# Mutating a minibinder against an Achromobacter immunity protein

The target is a contact-dependent growth inhibition system immunity protein from Achromobacter.

Target sequence: MKDKKFDALGQLLGCYFHQDWPEEFATEELALSAILKAEPKDYLLRAAMEIDAILAAEMNDDELKVFMVEVLGCYFDPTYSGERPAHWLTRVQVLLMSNSAQI

Starting binder, 88 residues: QLSFEELRNGYRLLRKEVHERVAERIMFQILRKEMGLTFDEVQEYLDELEEYAEEEGEGTIEEFLSYLSDETRREIKEEYERARRARQ

Co-folded model of the target and the binder:
Amino acid sequence: MKDKKFDALGQLLGCYFHQDWPEEFATEELALSAILKAEPKDYLLRAAMEIDAILAAEMNDDELKVFMVEVLGCYFDPTYSGERPAHWLTRVQVLLMSNSAQI
Amino acid sequence: QLSFEELRNGYRLLRKEVHERVAERIMFQILRKEMGLTFDEVQEYLDELEEYAEEEGEGTIEEFLSYLSDETRREIKEEYERARRARQ
């Protein structure tokens, strides 16, 4: 419980995009789909709110790459396909929000 | 229903078969689905499992999964099977 500010996002991204994630999921899209299918809506919403705080810090690409690994435990690197880390996190946030609907 | 000892044993068995973060993920899902815990409560429970965990586990994964409700067992087995196949 050391750093609770990003606990939900770290749990979701770190537990799916772990060091060996490509052995479990053929693509990042499949890993994200597994998160959306298996994880409860309140976890998805909490993680989406944490992304707001990350983006508000306005870290540059190199800072975000380090943050993703060291704080979130996320070993997916979007820059290998030319995508900026902040853009990827924004796409993740949209997915989490879209799938956390409250009725 | 599931005791702390049974959960700790299951966690130990999973950690031998899949990546440690996958074992953590599966335990997170079990605690949520079977015990209805909030995110923060699950985090505290997992911290306790790790703190008091012994290195040895008993029995099989199939035996551990048999303690779960049918719906949870089915969902968790899918997660486990995918991760286990990845390690082959």
């Amino acid at each position: 419980m050391k750093d609770k500010k990003f606990d939900a996002l770290g749990q979701l991204l770190g537990c799916y995009f772990h060091q060996d994630w490509p052995e479990e999921f053929a693509t990042e899209e499949l890993a994200l789909s597994a998160i959306l299918k298996a994880e409860p809506k309140d976890y998805l919403l909490r993680a989406a709110m944490e992304i707001d705080a990350i983006l508000a810090a306005e870290m540059n690409d190199d800072e975000l790459k380090v943050f993703m690994v060291e704080v979130l435990g996320c070993y997916f690197d979007p820059t290998y396909s030319g995508e900026r880390p902040a853009h990827w996190l924004t796409r993740v946030q949209v997915l989490l929000m879209s799938n956390s609907a409250q009725i | 229903q599931l005791s702390f000892e049974e959960l700790r044993n299951g966690y130990r068995l999973l950690r031998k078969e899949v990546h440690e973060r996958v074992a953590e993920r599966i335990m997170f899902q079990i605690l949520r689905k079977e015990m209805g815990l909030t995110f923060d409560e699950v985090q505290e429970y997992l911290d306790e499992l790790e703190e008091y965990a012994e290195e040895e586990g008993e029995g099989t994964i199939e035996e551990f999964l048999s303690y779960l409700s049918d719906e949870t067992r089915r969902e968790i087995k899918e997660e486990y099977e995918r991760a286990r196949r990845a390690r082959q």

All structures and binding outcomes here are computed predictions, not measurements.

## Glutamate 24 to aspartate, aspartate 40 to serine, arginine 82 to lysine

In the starting binder, our first template, Glu24 rests against target Cys15, while Asp40 and Arg82 form salt bridges with target Arg46 and Glu24, respectively. After these mutations, the binder is predicted to hold on far more loosely. Both bridges vanish and the shorter Asp24 only grazes the target, so lost charge pairing and reach probably contribute.

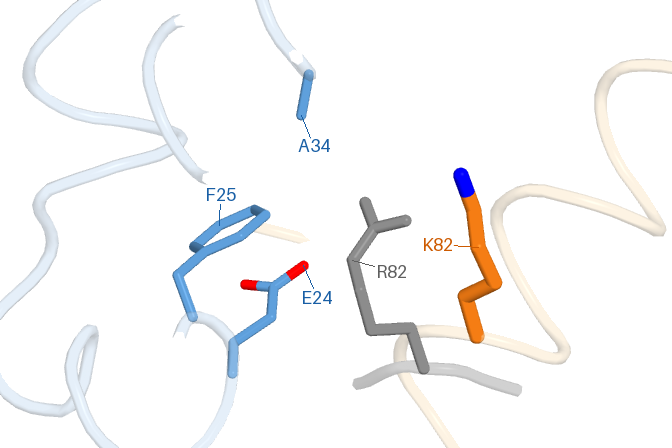
Arginine 82 to lysine near target Glu24 and Phe25, with the old side chain gray, the new orange and the target blue. Each close-up shows one of several predicted models, with close polar atoms joined by dashes; a bond that most other predictions lack is treated as absent in the text.

## Aspartate 47 to arginine, glutamate 79 to tyrosine, arginine 82 to lysine

Binder Asp47 brushes target Met1, Glu79 sits near the like-charged target Glu24, and Arg82 bridges to that glutamate. Predicted binding suffers. Tyr79 gains a hydrogen bond to target Tyr16, but Arg47 approaches the positive target Lys4. Lys82 again loses contact, suggesting that charge alone cannot replace arginine.

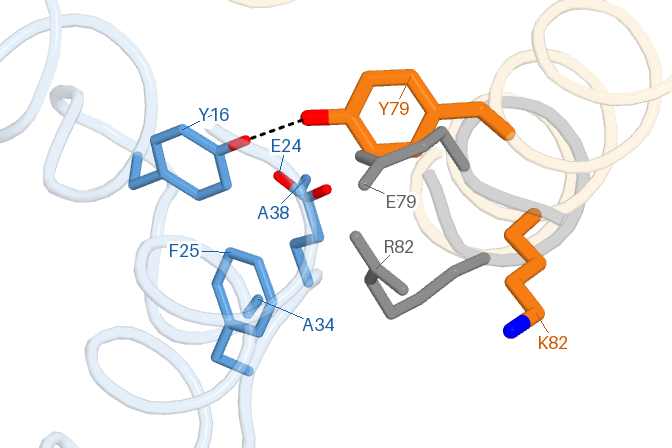
Glutamate 79 to tyrosine and arginine 82 to lysine near target Tyr16 and Glu24.

## Arginine 21 to tyrosine, glutamate 24 to aspartate, phenylalanine 39 to valine

Binder Arg21 and Glu24 meet the target around Cys15, while Phe39 covers target Asp7, Ala8, Gln11, Tyr43 and Arg46. Next to the template, this candidate is expected to bind far worse. No reliable pose emerges, perhaps because two patches are disturbed together.

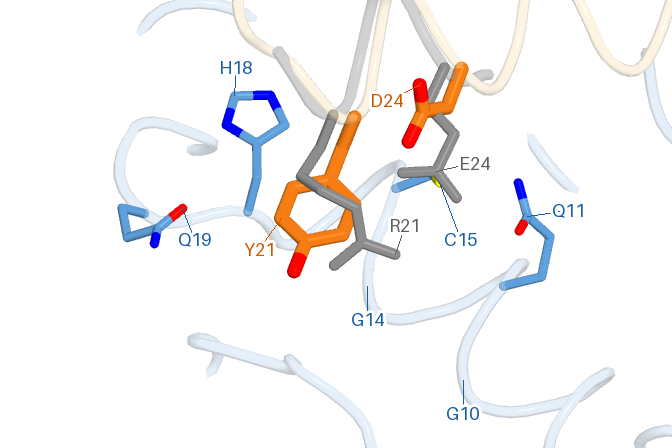
Arginine 21 to tyrosine and glutamate 24 to aspartate, overlaid on the template pose near target Cys15 and His18.

## Arginine 32 to isoleucine, alanine 86 to valine

Binder Arg32 lies against target Pro40 and Tyr43, and Ala86 against target Glu23 and Glu24. The modelled grip is about as tight as before, and the template stays. Ile32 keeps the proline contact and Val86 disengages, while binder Ala83 meets target Glu24, possibly compensating.

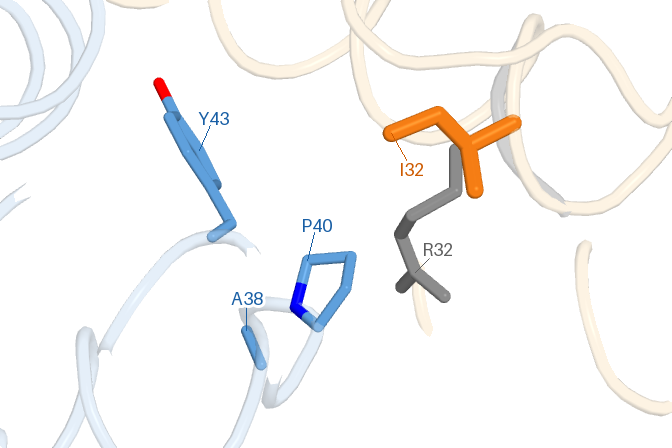
Arginine 32 to isoleucine beside target Pro40 and Tyr43.

## Arginine 21 to histidine, glutamate 24 to arginine, arginine 25 to glutamine

All three binder residues touch target Cys15; Arg25 also hydrogen-bonds to its backbone and pairs with target Glu24. Computed binding suffers badly, with no dependable placement. Neutral glutamine cannot form that salt bridge, one plausible cause among several.

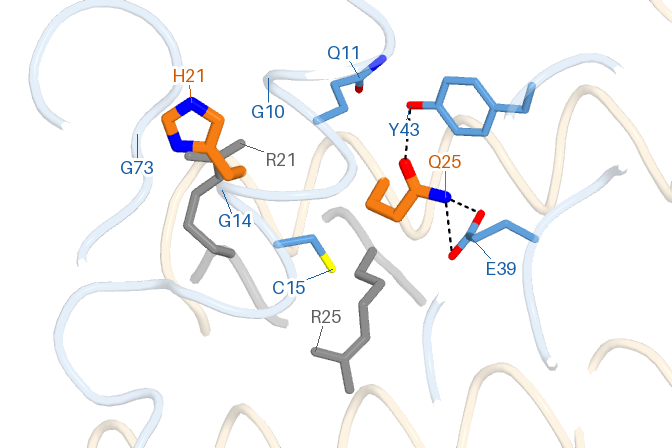
Arginine 25 to glutamine and arginine 21 to histidine near target Gln11 and Cys15.

## Arginine 25 to proline, phenylalanine 28 to histidine, arginine 82 to asparagine

Binder Arg25 and Arg82 both pair with target Glu24, and Phe28 leans on target Gln11 and Tyr43. The candidate is predicted to bind far worse than the template. Its pose is uncertain, but both positive charges are gone, and proline likely distorts the binder's second helix.

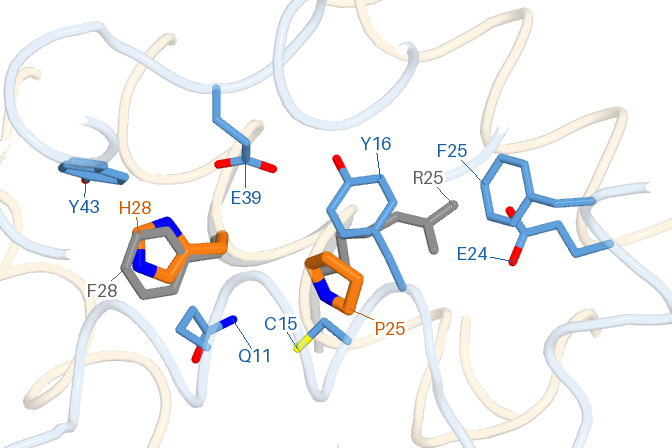
Arginine 25 to proline and phenylalanine 28 to histidine, overlaid on the template pose near target Cys15 and Tyr43.

## Glutamate 24 to glycine, phenylalanine 39 to glutamine, arginine 82 to phenylalanine

Binder Glu24, Phe39 and Arg82 contact the target around Cys15, Tyr43 and Glu24, respectively. After the mutations, the expected hold is far looser, without a clear docking position. Glycine may destabilize the helix, while the other replacements give up an aromatic face at one site and a charge at another.

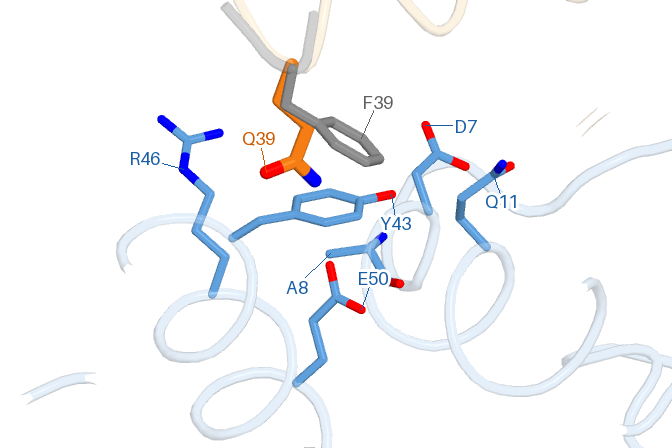
Phenylalanine 39 to glutamine near target Ala8, Tyr43 and Arg46.

## Arginine 32 to histidine, glutamate 55 to glutamine

Binder Arg32 touches target Pro40 and Tyr43; Glu55, in a loop, has no lasting target contact. Predicted binding improves, and this becomes the template. His32 keeps the same neighbors and Gln55 remains uninvolved, so the contacts do not explain the gain. Removing a negative charge might help against this acidic target.

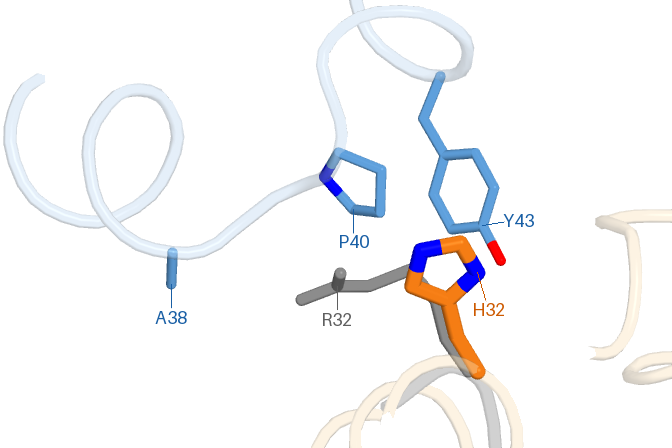
Arginine 32 to histidine beside target Pro40 and Tyr43.

## Arginine 25 to lysine, glutamate 50 to arginine, glutamate 78 to leucine

Binder Arg25 grips target Cys15, Tyr16 and Glu24, Glu50 has no steady partner, and Glu78 pairs with target Lys37. Against the new template, this candidate binds far worse in the model. Lys25 keeps its salt bridge but loses the backbone hydrogen bond, Leu78 disengages, and Arg50 nears the positive target Lys2. Each could contribute.

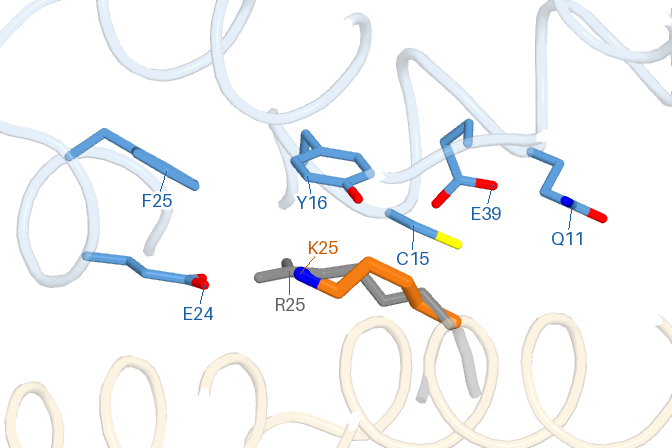
Arginine 25 to lysine near target Cys15, Tyr16 and Glu24.

## Histidine 32 to arginine, glutamate 54 to aspartate

Binder His32 sits against target Pro40 and Tyr43, while Glu54 has no stable contact. After these mutations, the binder is predicted to hold on more loosely. Arg32 keeps both neighbors and adds a salt bridge to target Asp42, and Asp54 stays clear, leaving the decline unexplained.

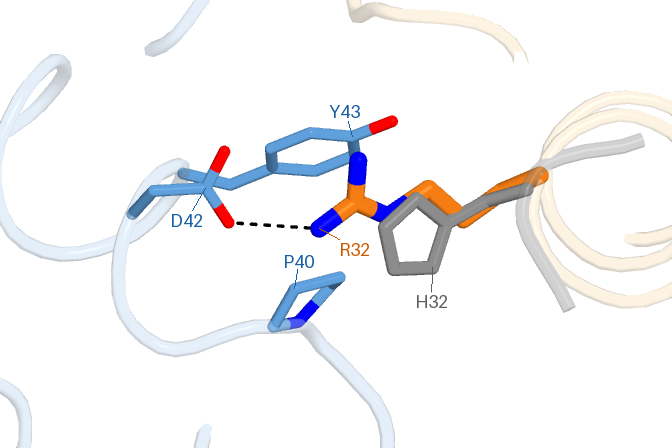
Histidine 32 to arginine near target Pro40, Asp42 and Tyr43.

## Arginine 21 to glutamine, glutamate 24 to serine, arginine 82 to phenylalanine

Binder Arg21 spans target Gly14, Cys15 and His18, Glu24 touches target Cys15, and Arg82 contacts target Glu24 and Phe25. Modelled binding suffers greatly, and no convincing complex forms. Lost packing around the cysteine and the missing salt bridge are plausible causes.

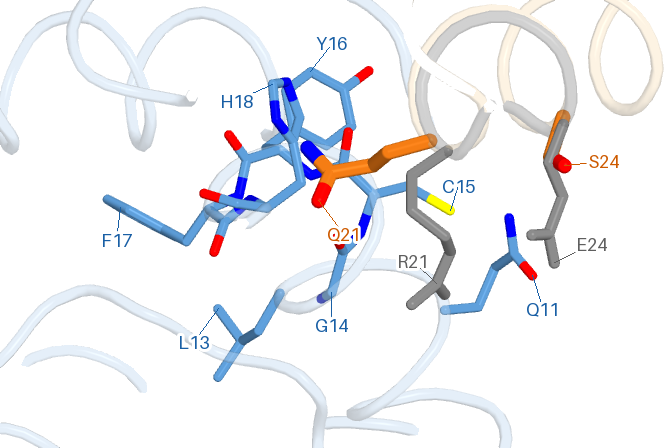
Arginine 21 to glutamine and glutamate 24 to serine, overlaid on the template pose near target Gly14, Cys15 and His18.

## Phenylalanine 39 to leucine, aspartate 47 to valine

Binder Phe39 covers the patch around target Ala8, Tyr43 and Arg46, and Asp47 now pairs with target Lys2. This candidate is expected to bind worse than the template. Leu39 shifts toward target Pro40 and Asp42, keeping Tyr43, and Val47 loses the salt bridge. A broad ring may fill the original patch better.

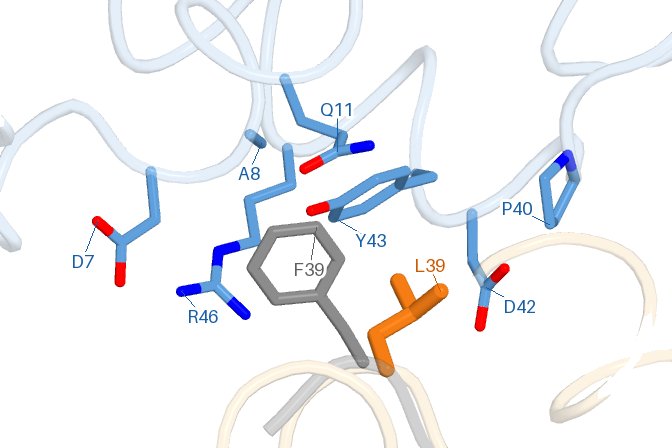
Phenylalanine 39 to leucine near target Ala8, Pro40, Tyr43 and Arg46.

## Arginine 21 to phenylalanine, arginine 25 to lysine

Both binder arginines lie against target Cys15, with Arg25 bonding to its backbone. After the mutations, the predicted hold is far looser and the placement unreliable. With lysine keeping the charge, the loss may reflect arginine's shape and hydrogen bonding.

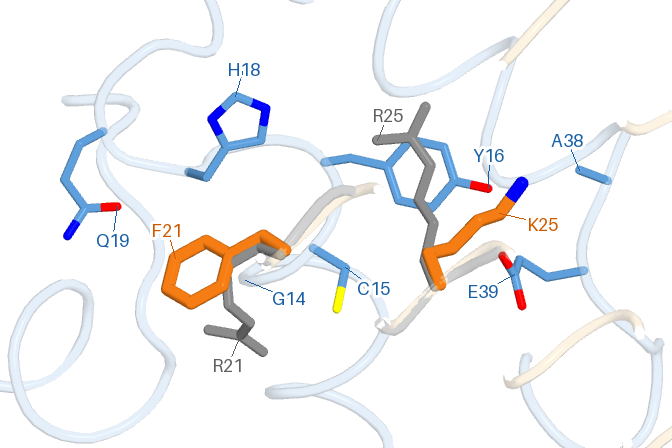
Arginine 21 to phenylalanine and arginine 25 to lysine, overlaid on the template pose near target Cys15 and His18.

## Valine 22 to alanine, alanine 83 to lysine

Binder Val22 nestles against target His18, and Ala83 skims target Glu24. Computed binding suffers sharply. Lys83 gains a salt bridge to target Glu23, but Ala22 makes only faint contact, binder His19 loses its hydrogen bond to target Gln19, and binder Ala86 pulls away. The lost fit apparently outweighs the new charge pair.

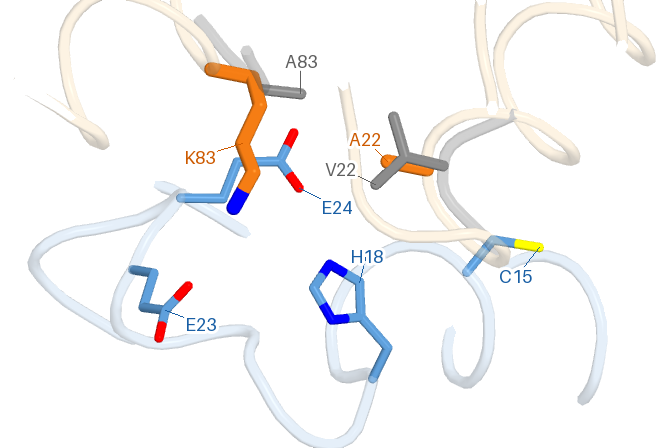
Valine 22 to alanine and alanine 83 to lysine near target His18, Glu23 and Glu24.

## Histidine 19 to threonine, arginine 25 to methionine, histidine 32 to valine

Binder His19 hydrogen-bonds to target Gln19, Arg25 bonds to target Cys15 and Glu24, and His32 touches target Pro40 and Tyr43. Next to the template, the candidate is predicted to bind far worse, with no settled pose. Methionine is long but cannot supply arginine's polar bonds, a likely part of the loss.

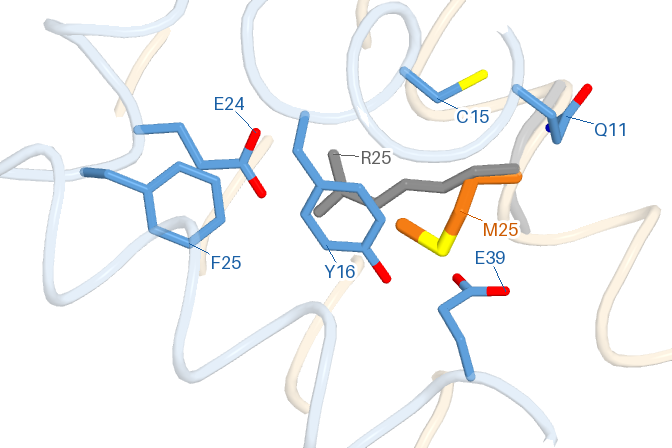
Arginine 25 to methionine, overlaid on the template pose near target Cys15 and Glu24.

## Arginine 21 to histidine, arginine 25 to glutamate, arginine 82 to glutamate

Binder Arg21 lies along target Gly14, Cys15 and His18, while Arg25 and Arg82 share target Glu24. After these mutations, the expected grip is far weaker and the pose doubtful. Both new glutamates would face that acidic residue, probably turning attraction into repulsion.

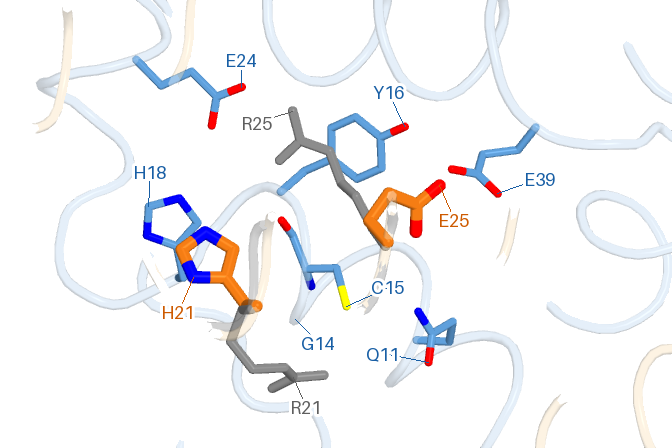
Arginine 25 to glutamate and arginine 21 to histidine, overlaid on the template pose near target Cys15 and Glu24.

## Histidine 32 to arginine, glutamine 43 to methionine, glutamate 79 to glutamine

Binder His32 touches target Pro40 and Tyr43, Gln43 touches target Asp7, and Glu79 sits near the like-charged target Glu24. Predicted binding improves, making this the template. Arg32 bridges to target Asp42, Met43 and binder Glu24 engage target Gln11, and neutral Gln79 removes the charge clash. Since the same Arg32 bridge accompanied a decline earlier, the other mutations are likelier contributors, though neither is tested alone.

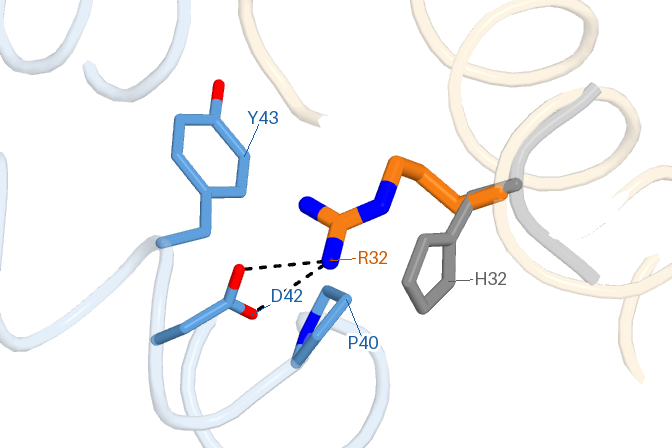
Histidine 32 to arginine beside target Pro40, Asp42 and Tyr43.

## Arginine 21 to tyrosine, glutamate 24 to histidine, arginine 25 to valine

These binder residues surround target Cys15, with Glu24 now hydrogen-bonded to target Gln11. The candidate is expected to bind far worse than the template, and no trustworthy pose appears. Short, nonpolar valine cannot reproduce Arg25's bonds, and the rings may fit poorly.

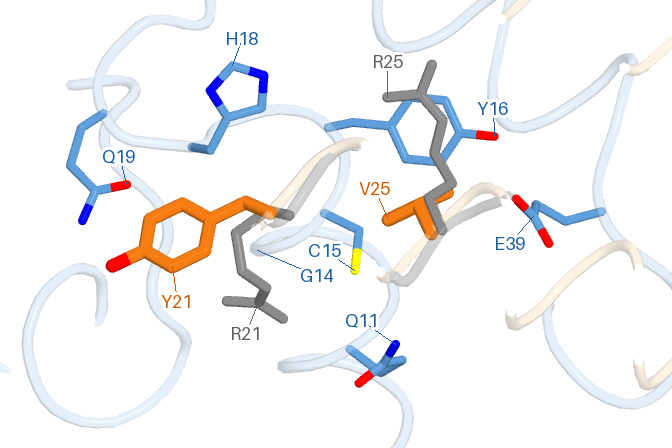
Arginine 21 to tyrosine and arginine 25 to valine, overlaid on the template pose near target Gln11, Cys15 and His18.

## The final design and what the target wants

The best design carries glutamine 43 to methionine, glutamate 55 to glutamine and glutamate 79 to glutamine, with position 32 back at arginine. It is predicted to bind far better than the start, through a confidently modelled interface.

Final binder: QLSFEELRNGYRLLRKEVHERVAERIMFQILRKEMGLTFDEVMEYLDELEEYAEQEGEGTIEEFLSYLSDETRREIKEQYERARRARQ

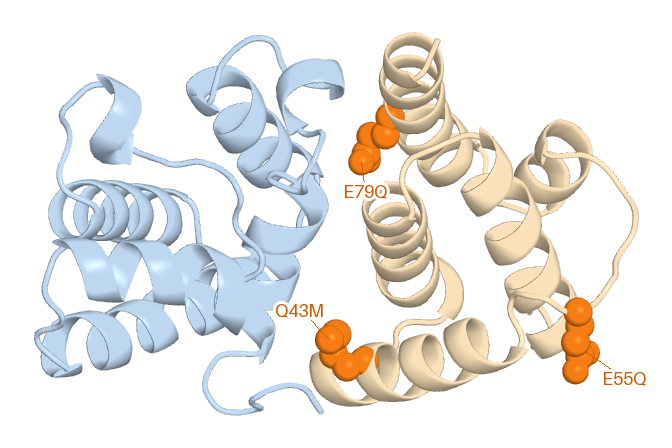
The final complex, with the target pale blue, the binder pale orange and side chains differing from the start as orange spheres.

The predictions favor keeping binder Arg21, Glu24 and Arg25 around target Cys15: every candidate altering any of them fares far worse, though always with several mutations at once. They also favor binder His19 and Val22 against target His18, aromatic Phe28 and Phe39 against target Tyr43, and the salt bridges from binder Asp40, Glu78 and Arg82 to target Arg46, Lys37 and Glu24, respectively.

The room for change seems to lie at the edges. Binder position 32 accommodates arginine, histidine or isoleucine, and the best model has methionine at 43 and neutral glutamine at 55 and 79. The predictions argue against swapping lysine for binder Arg25 or Arg82, shrinking the central side chains, placing like charges together, or adding a salt bridge at the expense of existing packing.